# Tuning a minibinder against an SRPBCC family protein

The target is an SRPBCC family protein from *Favolaschia claudopus*.

Target sequence: MSSIRETNYVHDIKALAQYPDAECELEIFLTVHAGHWGIAWPVWAPGVARSPRNQAGYKYIDILPDTNNNFAFRLSIRLNGANTVRRWNKFPVGTLGLLDRNLLIEIAKSDDTVAIDTSGTEAGDCRRCVANTLIMMTKKRIARGRLSEQAVRAAIGTANSLL

Starting binder sequence: MPTKKQFEEMIKFLGEMLEKFNENYALRTGAGIQKALRAARSVAIENGASEADIRKVDSLYELAKSGKPADLDAVLFELDMLRLKFFKEARRA

Structure prediction before any mutation:
């Protein structure tokens, strides 16, 4: 079974509620940390001015195998600290408004992002799922912001060079 | 170097441990995570984990000491990265 499935293990419902996604257009990043890829954009605590100084952390998407070796979608809040997303390699891929970031999350959940080459069966499958998510988003009608295939593929190329 | 079965044992232990913290936020304390890291260290040693991997577990133990939410979040994320590393190694063993 090679489909991506949502599980309780891969969500932080409490943290997601504490750091609501901003209504404005935000820059979207491909992240690389120890060969693991993810998608990130900034979050703030409610009622705080949305400046870089006040950023609480990142809303974070990644894909990784669960205990049954199925790829699992994860949506989380990664708070800023000494050893967190703030310090990781991040490559801008574009900007998306709130509705478009919600669409990106739905794309990341879908079975269509799964890297089907099960003979490849490496951590690369998790990276390919992230890459496929971003590429698929470039083909959608974006209401607010810009996410070009050229920028996404450039970021993927750079992330691959770090392996 | 661990065997495939030894990697799989470490993967299972780490996965079950991380699931517990995801399901029960009251356990996400410096002390709670340090207790789990001591158990993870023992399991890793029993299954032949490298000195580098044991040093990683020890560094996470020290990071968890602060009890700060961002540090605890980082510790749990790095344990997932260790689990993924073992997952990759098990497939090659």
């Amino acid at each position: 079974m090679s489909s991506i499935r949502e599980t309780n293990y891969v969500h932080d419902i409490k943290a997601l509620a504490q750091y609501p996604d901003a209504e404005c257009e935000l820059e979207i990043f491909l992240t690389v940390h120890a060969g693991h890829w993810g998608i990130a954009w900034p979050v703030w605590a409610p009622g705080v001015a949305r400046s870089p100084r006040n950023q609480a952390g990142y809303k974070y998407i990644d894909i990784l195998p669960d205990t049954n070796n199925n790829f699992a979608f994860r949506l989380s809040i990664r708070l800023n600290g000494a050893n967190t997303v703030r310090r990781w390699n991040k490559f801008p891929v574009g900007t998306l408004g709130l509705l478009d970031r919600n669409l990106l999350i739905e794309i990341a959940k879908s079975d269509d992002t799964v890297a089907i080459d099960t003979s490849g069966t490496e951590a690369g499958d998790c990276r390919r799922c992230v890459a496929n998510t971003l590429i698929m988003m470039t083909k959608k009608r974006i209401a607010r912001g810009r996410l070009s295939e050229q920028a996404v593929r450039a970021a993927i190329g750079t992330a691959n060079s770090l392996l | 170097m661990p065997t495939k079965k030894q990697f799989e044992e470490m993967i299972k232990f780490l996965g079950e441990m991380l699931e517990k913290f995801n399901e029960n936020y009251a356990l996400r304390t410096g002390a709670g995570i340090q207790k789990a890291l001591r158990a993870a260290r023992s399991v890793a040693i029993e299954n032949g984990a490298s000195e580098a991997d044991i040093r990683k577990v020890d560094s996470l133990y020290e990071l968890a000491k602060s009890g700060k939410p961002a540090d605890l979040d980082a510790v749990l994320f790095e344990l997932d990265m260790l689990r993924l590393k073992f997952f990759k190694e098990a497939r090659r063993a």

All structures and binding effects described here are computed, and none has been tested in the laboratory.

## 1. M17L, R28G and F77Y

Together, M17L, R28G and F77Y are predicted to impair binding sharply, so the starting binder remains the working design. Glycine at binder position 28 removes a salt bridge to target Asp12, and binder Tyr25 lets go of that aspartate too. The binder's new Tyr77 hydrogen-bonds to target Tyr60 but loses target His33, while position 17 stays outside the interface. The losses probably outweigh the new bond.

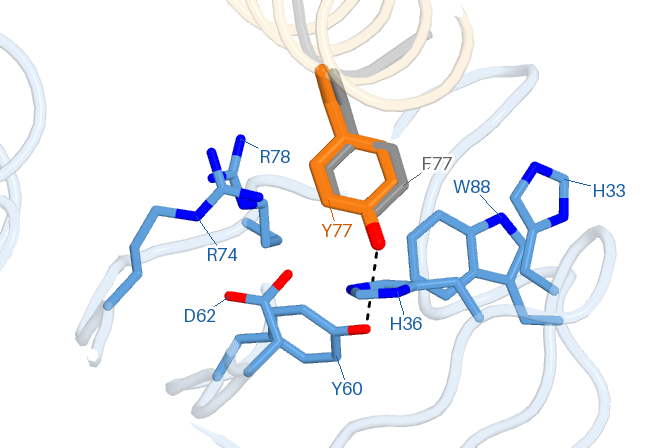
F77Y, with the old side chain in gray, the new in orange, and target residues including His33, Tyr60 and Trp88 in blue. These views use one predicted model apiece and draw its polar contacts as dashes; a bond that most other predictions lack is treated as absent in the text.

## 2. A74S and K88H

A74S with K88H is predicted to improve binding, and both enter the working design. Where binder Ala74 rested against target Asn83, serine hydrogen-bonds to its backbone. Binder Lys88 sat near the similarly charged target Arg127; histidine instead contacts target Glu122 and Ala123, bonding to the latter's backbone. Less repulsion and better hydrogen bonding may each contribute.

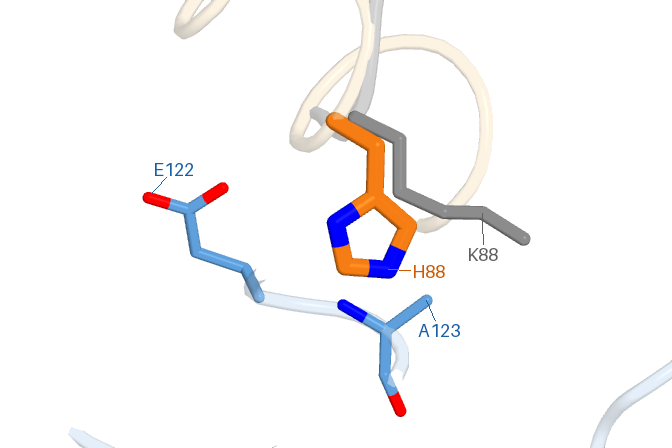
K88H beside target Glu122 and Ala123.

## 3. S74G and F77L

The variant carrying S74G and F77L is predicted to impair binding greatly and is dropped. Binder Gly74 has no hydroxyl to bond with target Asn83. Further along helix 4, binder Leu77 keeps target Arg78 and Trp88 but misses Tyr60, suggesting that leucine fills this largely aromatic site less well than a flat ring.

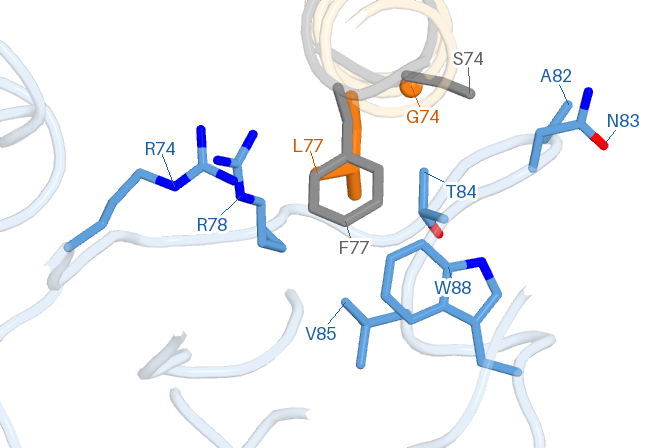
F77L and S74G with target Arg78, Asn83 and Trp88.

## 4. Y25F and S74Y

Y25F plus S74Y is predicted to impair binding, and neither is kept. Without its hydroxyl, binder loop residue 25 loses the hydrogen bond to target Asp12 and lies against target His11 and Lys14. Binder Tyr74 touches target Asn83 and Thr84 but forfeits serine's backbone bond. Both mutations exchange a hydrogen bond for packing, apparently a poor trade here.

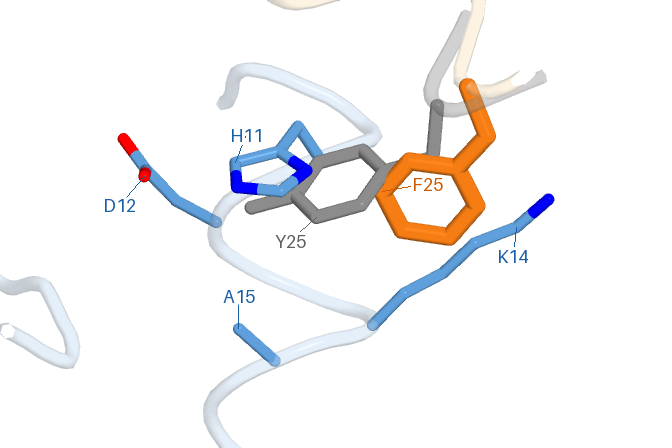
Y25F near target His11, Asp12 and Lys14.

## 5. E9A, L63E and E78D

Combining E9A, L63E and E78D is predicted to improve binding, and all are carried forward. In binder helix 3, Leu63 only grazed target Asn83, whereas glutamate accepts a hydrogen bond from it. The shorter binder Asp78 preserves the bond to target His33, and position 9 makes no lasting contact. The new bond may explain the gain, although binder His88 loses its hold on target Glu122 and Ala123, and no mutation is tested alone.

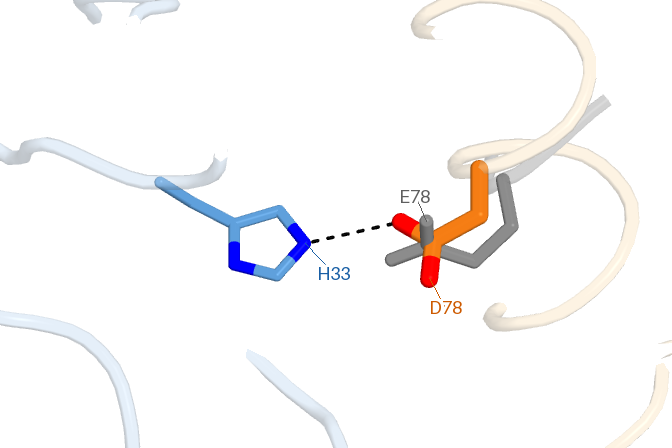
E78D next to target His33.

## 6. E19L and M81H

E19L and M81H are predicted to impair binding severely and are discarded. In the working design, Glu19 touches target Thr67, and Met81 lies against target Ala34 and His36. The variant cannot be placed reliably on the target, so its contacts are unknown. A rigid, polar ring may fit poorly where flexible methionine sat.

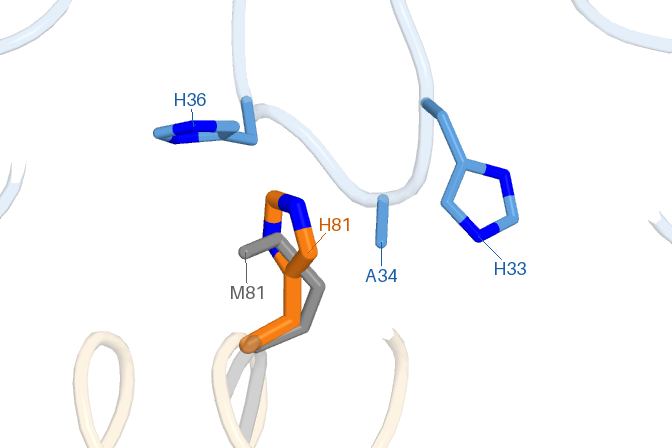
M81H, overlaid on the working design's pose, with target His33, Ala34 and His36.

## 7. I11E and I33V

The pair I11E and I33V is predicted to improve binding and joins the working design. Binder Ile11 merely brushed target Asn69, and neither new side chain has a steady target partner. Elsewhere, binder Asn22 now rests on target Tyr9 and forms backbone-to-backbone hydrogen bonds with target Val10 and His11. The effect looks indirect, perhaps a change in how helix 1 settles.

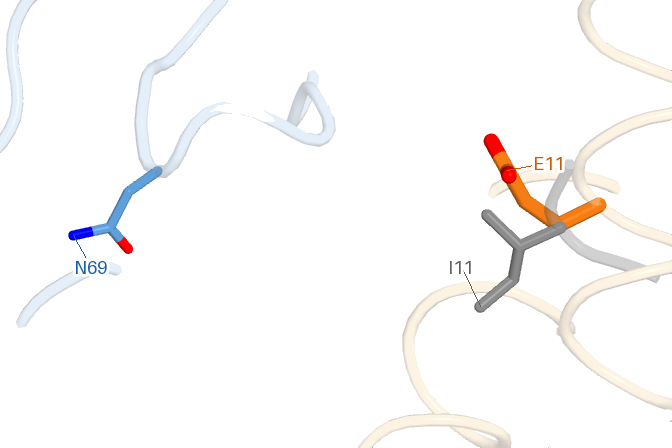
I11E with target Asn69.

## 8. R28I and D73K

R28I together with D73K is predicted to impair binding strongly, leaving the working design unchanged. Binder Arg28, by now hydrogen-bonded to target His11, becomes an isoleucine that hardly reaches it. Reversing the charge at binder position 73 breaks the salt bridge to target Arg78, and the lysine pairs with target Asp12 in a different binding pose. Repulsion from that arginine could encourage the move.

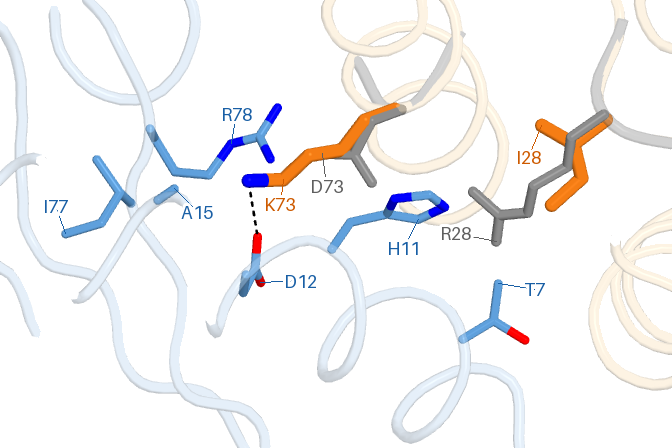
D73K and R28I, with the old binder overlaid on the new pose, near target His11, Asp12 and Arg78.

## 9. K68A and F87W

With K68A and F87W, predicted binding is essentially unchanged, and neither is adopted. Binder Trp87 retains phenylalanine's contact with target Pro65, reaches target Phe71 and hydrogen-bonds to target Asn69. Binder position 68 stays off the interface. Extra contacts do not necessarily make a better design.

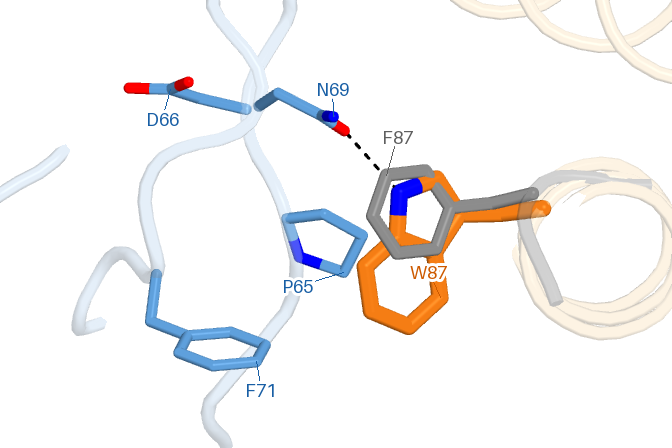
F87W among target Pro65, Asn69 and Phe71.

## 10. R28Q and F77D

R28Q and F77D are predicted to impair binding heavily and are set aside. No dependable pose emerges. Previously, binder Arg28 bonded to target His11, and binder Phe77 nestled among target His33, His36, Tyr60, Arg78 and Trp88. A small carboxylate probably cannot replace that broad packing, and burying its charge would be costly.

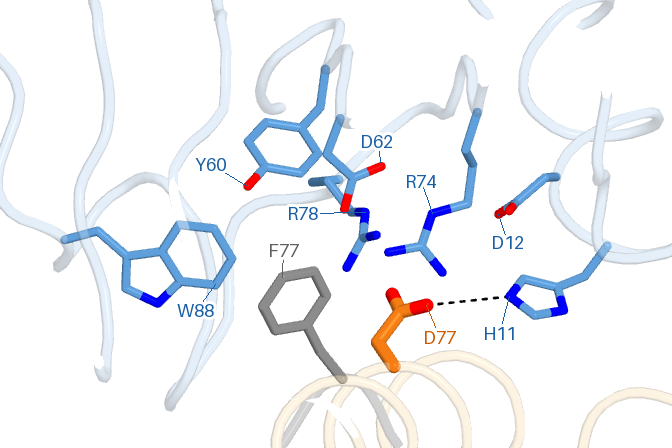
F77D with target Tyr60, Asp62, Arg78 and Trp88.

## 11. E19R, F21W and N22Y

The helix 1 mutations E19R, F21W and N22Y are predicted to impair binding greatly and are not retained. Binder Tyr22 hydrogen-bonds to target Arg74 and Arg78 but gives up the backbone pairing with target Val10 and His11. Binder Arg19 and Trp21 find no steady partner. The new side-chain bonds seem an inadequate substitute for that pairing.

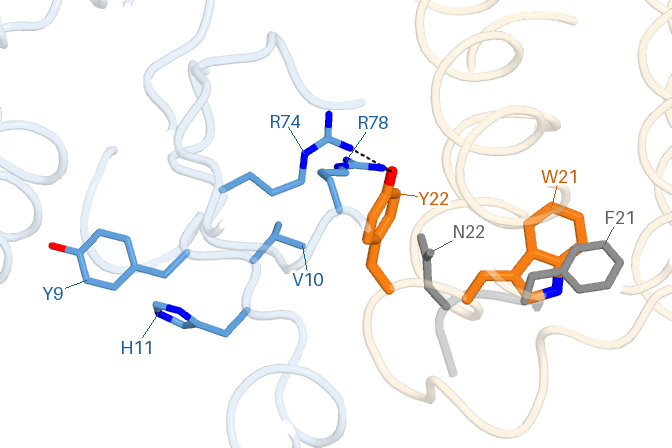
N22Y and F21W with target Val10, His11, Arg74 and Arg78.

## 12. F77E and L84I

F77E with L84I is predicted to impair binding severely, so the working design stands. The variant's placement is too uncertain to assign contacts. Like aspartate, glutamate puts a charge where the binder's Phe77 ring packed, a likely cause. Isoleucine's branch near the backbone might also disturb the fit that binder Leu84 had against target Leu64 and Pro65.

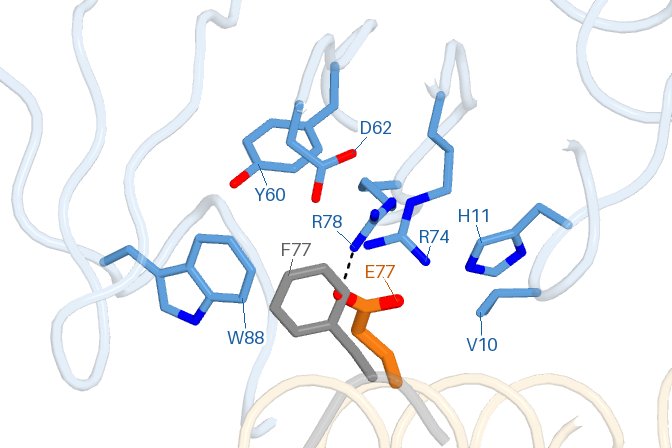
F77E with target Tyr60, Arg78 and Trp88.

## 13. R28K, R83K and F87M

Introducing R28K, R83K and F87M is predicted to impair binding, and all are dropped. Binder Lys28 keeps arginine's charge but not its hydrogen bond to target His11, suggesting that charge alone is insufficient. Binder Met87 still meets target Pro65, while position 83 loses only glancing contacts. The backbone bonds from binder Asn22 also disappear.

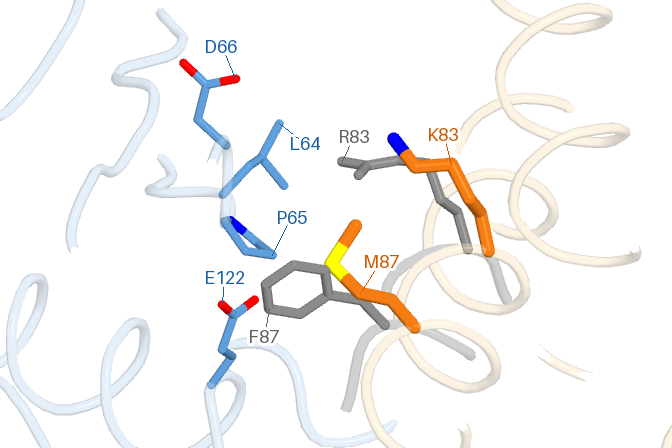
F87M and R83K near target Leu64 and Pro65.

## 14. A44M, S59R and L72I

A44M, S59R and L72I are predicted to impair binding and go no further. None of these binder positions holds a target contact before or after, so local contacts offer no explanation. The cost may be indirect: binder Asn22 loses its backbone bonds, and binder Glu23 leaves target Val10.

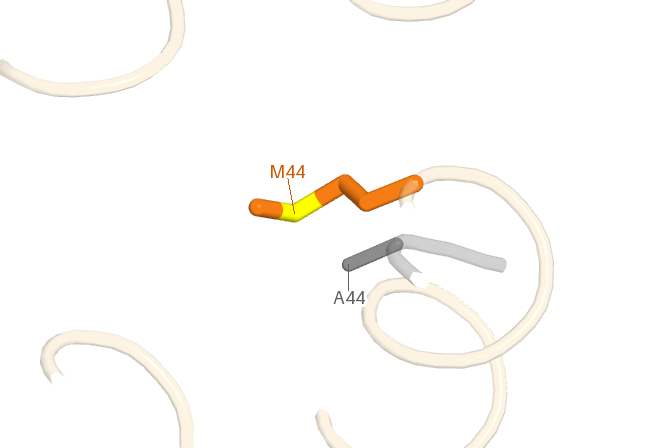
A44M, with no target residue close enough to be drawn.

## 15. F21Q, D80W and M81L

The set F21Q, D80W and M81L is predicted to impair binding sharply and is rejected. Binder Trp80 lies against target His36 and Leu64 but cannot reproduce aspartate's salt bridge to target Arg74. Binder Leu81 keeps target His36 while losing Ala34. In binder helix 1, Gln21 loses a faint contact with target His11, and Asn22 its backbone bonds. Any of these losses could contribute.

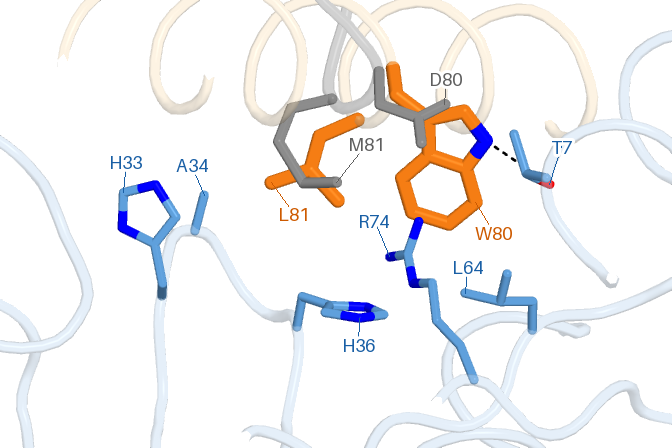
D80W and M81L with target Ala34, His36, Leu64 and Arg74.

## 16. N22R and E63V

Pairing N22R with E63V is predicted to impair binding, and neither is kept. Binder Arg22 retains none of asparagine's contacts with target Tyr9, Val10 and His11. Nonpolar binder Val63 cannot supply glutamate's hydrogen bond to target Asn83, so separate parts of the interface appear to loosen at once.

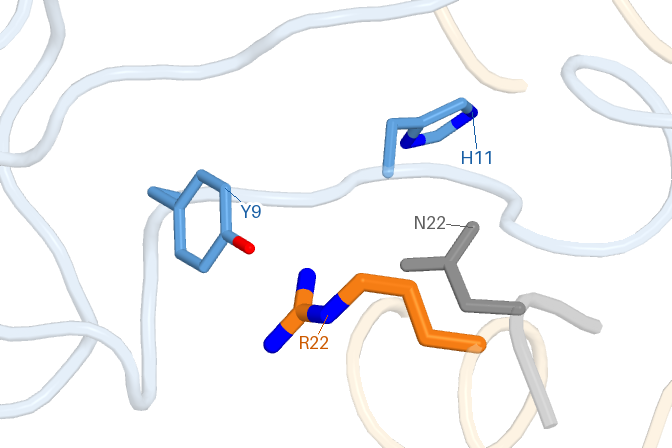
N22R near target Tyr9 and His11.

## 17. N22D, E23L and M81Y

N22D, E23L and M81Y are predicted to impair binding drastically and are discarded. Binder Asn22 and Glu23 had engaged the target around Val10, and binder Met81 had covered target Ala34 and His36. The variant has no trustworthy pose to compare. As with histidine, a ring at binder position 81 may fit badly, though the accompanying mutations cloud that inference.

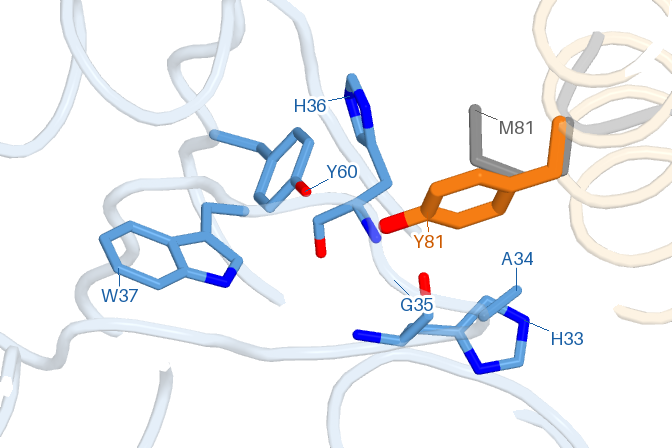
M81Y, overlaid on the working design's pose, with target His33, Ala34 and His36.

## 18. N22Q and D71S

N22Q plus D71S is predicted to impair binding strongly and is not adopted. Binder Gln22 bonds to the backbone of target Asn8 in place of Val10 and His11, while binder Ser71 loses a marginal contact with target Ala82. Binder Phe77 also slips from target His36, hinting that even a slightly longer side chain at position 22 may shift the wider interface.

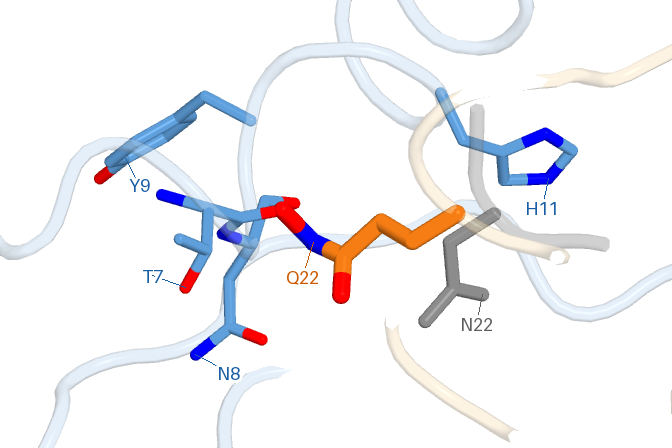
N22Q beside target Asn8, Tyr9 and His11.

## The resulting design

The best design is variant 7, which carries E9A, I11E, I33V, L63E, A74S, E78D and K88H. Together these are predicted to improve binding greatly over the start, and the interface is modeled with confidence.

Final binder sequence: MPTKKQFEAMEKFLGEMLEKFNENYALRTGAGVQKALRAARSVAIENGASEADIRKVDSLYEEAKSGKPADLDSVLFDLDMLRLKFFHEARRA

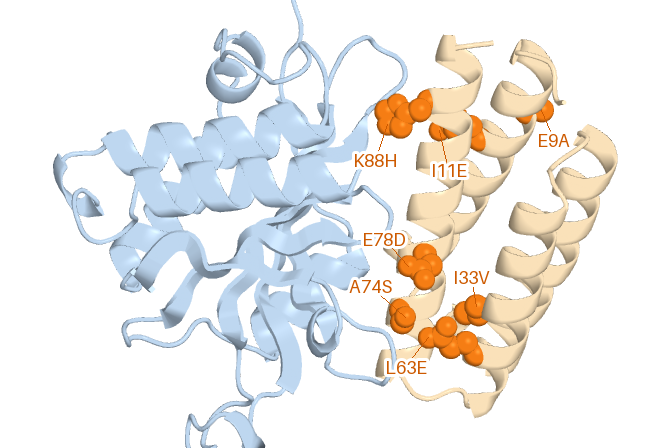
The final complex, with the target in pale blue, the binder in pale orange and side chains that differ from the start as orange spheres.

## What this target wants from a binder

The predictions favor an interface built on binder helix 4, with phenylalanine at 77 among target His33, His36, Tyr60, Arg78 and Trp88. Around it, they favor acidic side chains: binder Asp73, Asp78 and Asp80 meet target Arg78, His33 and Arg74, respectively. Flexible binder Met81 covers target Ala34 and His36, while hydrophobic binder Leu84 and Phe87 rest on target Pro65, with tryptophan tolerated at 87.

At the edges, the favored designs hydrogen-bond to target Asn83 through binder Glu63 and Ser74. They also hold target Val10 and His11 through the backbone of binder Asn22, supported by binder Glu23, Tyr25 and Arg28.

Because the mutations come in groups, individual preferences remain inferences. Still, the predictions argue against replacing binder Phe77, Asn22 or Arg28, placing a ring at 81, or giving up the salt bridges at 73 and 80, even when new contacts appear in exchange.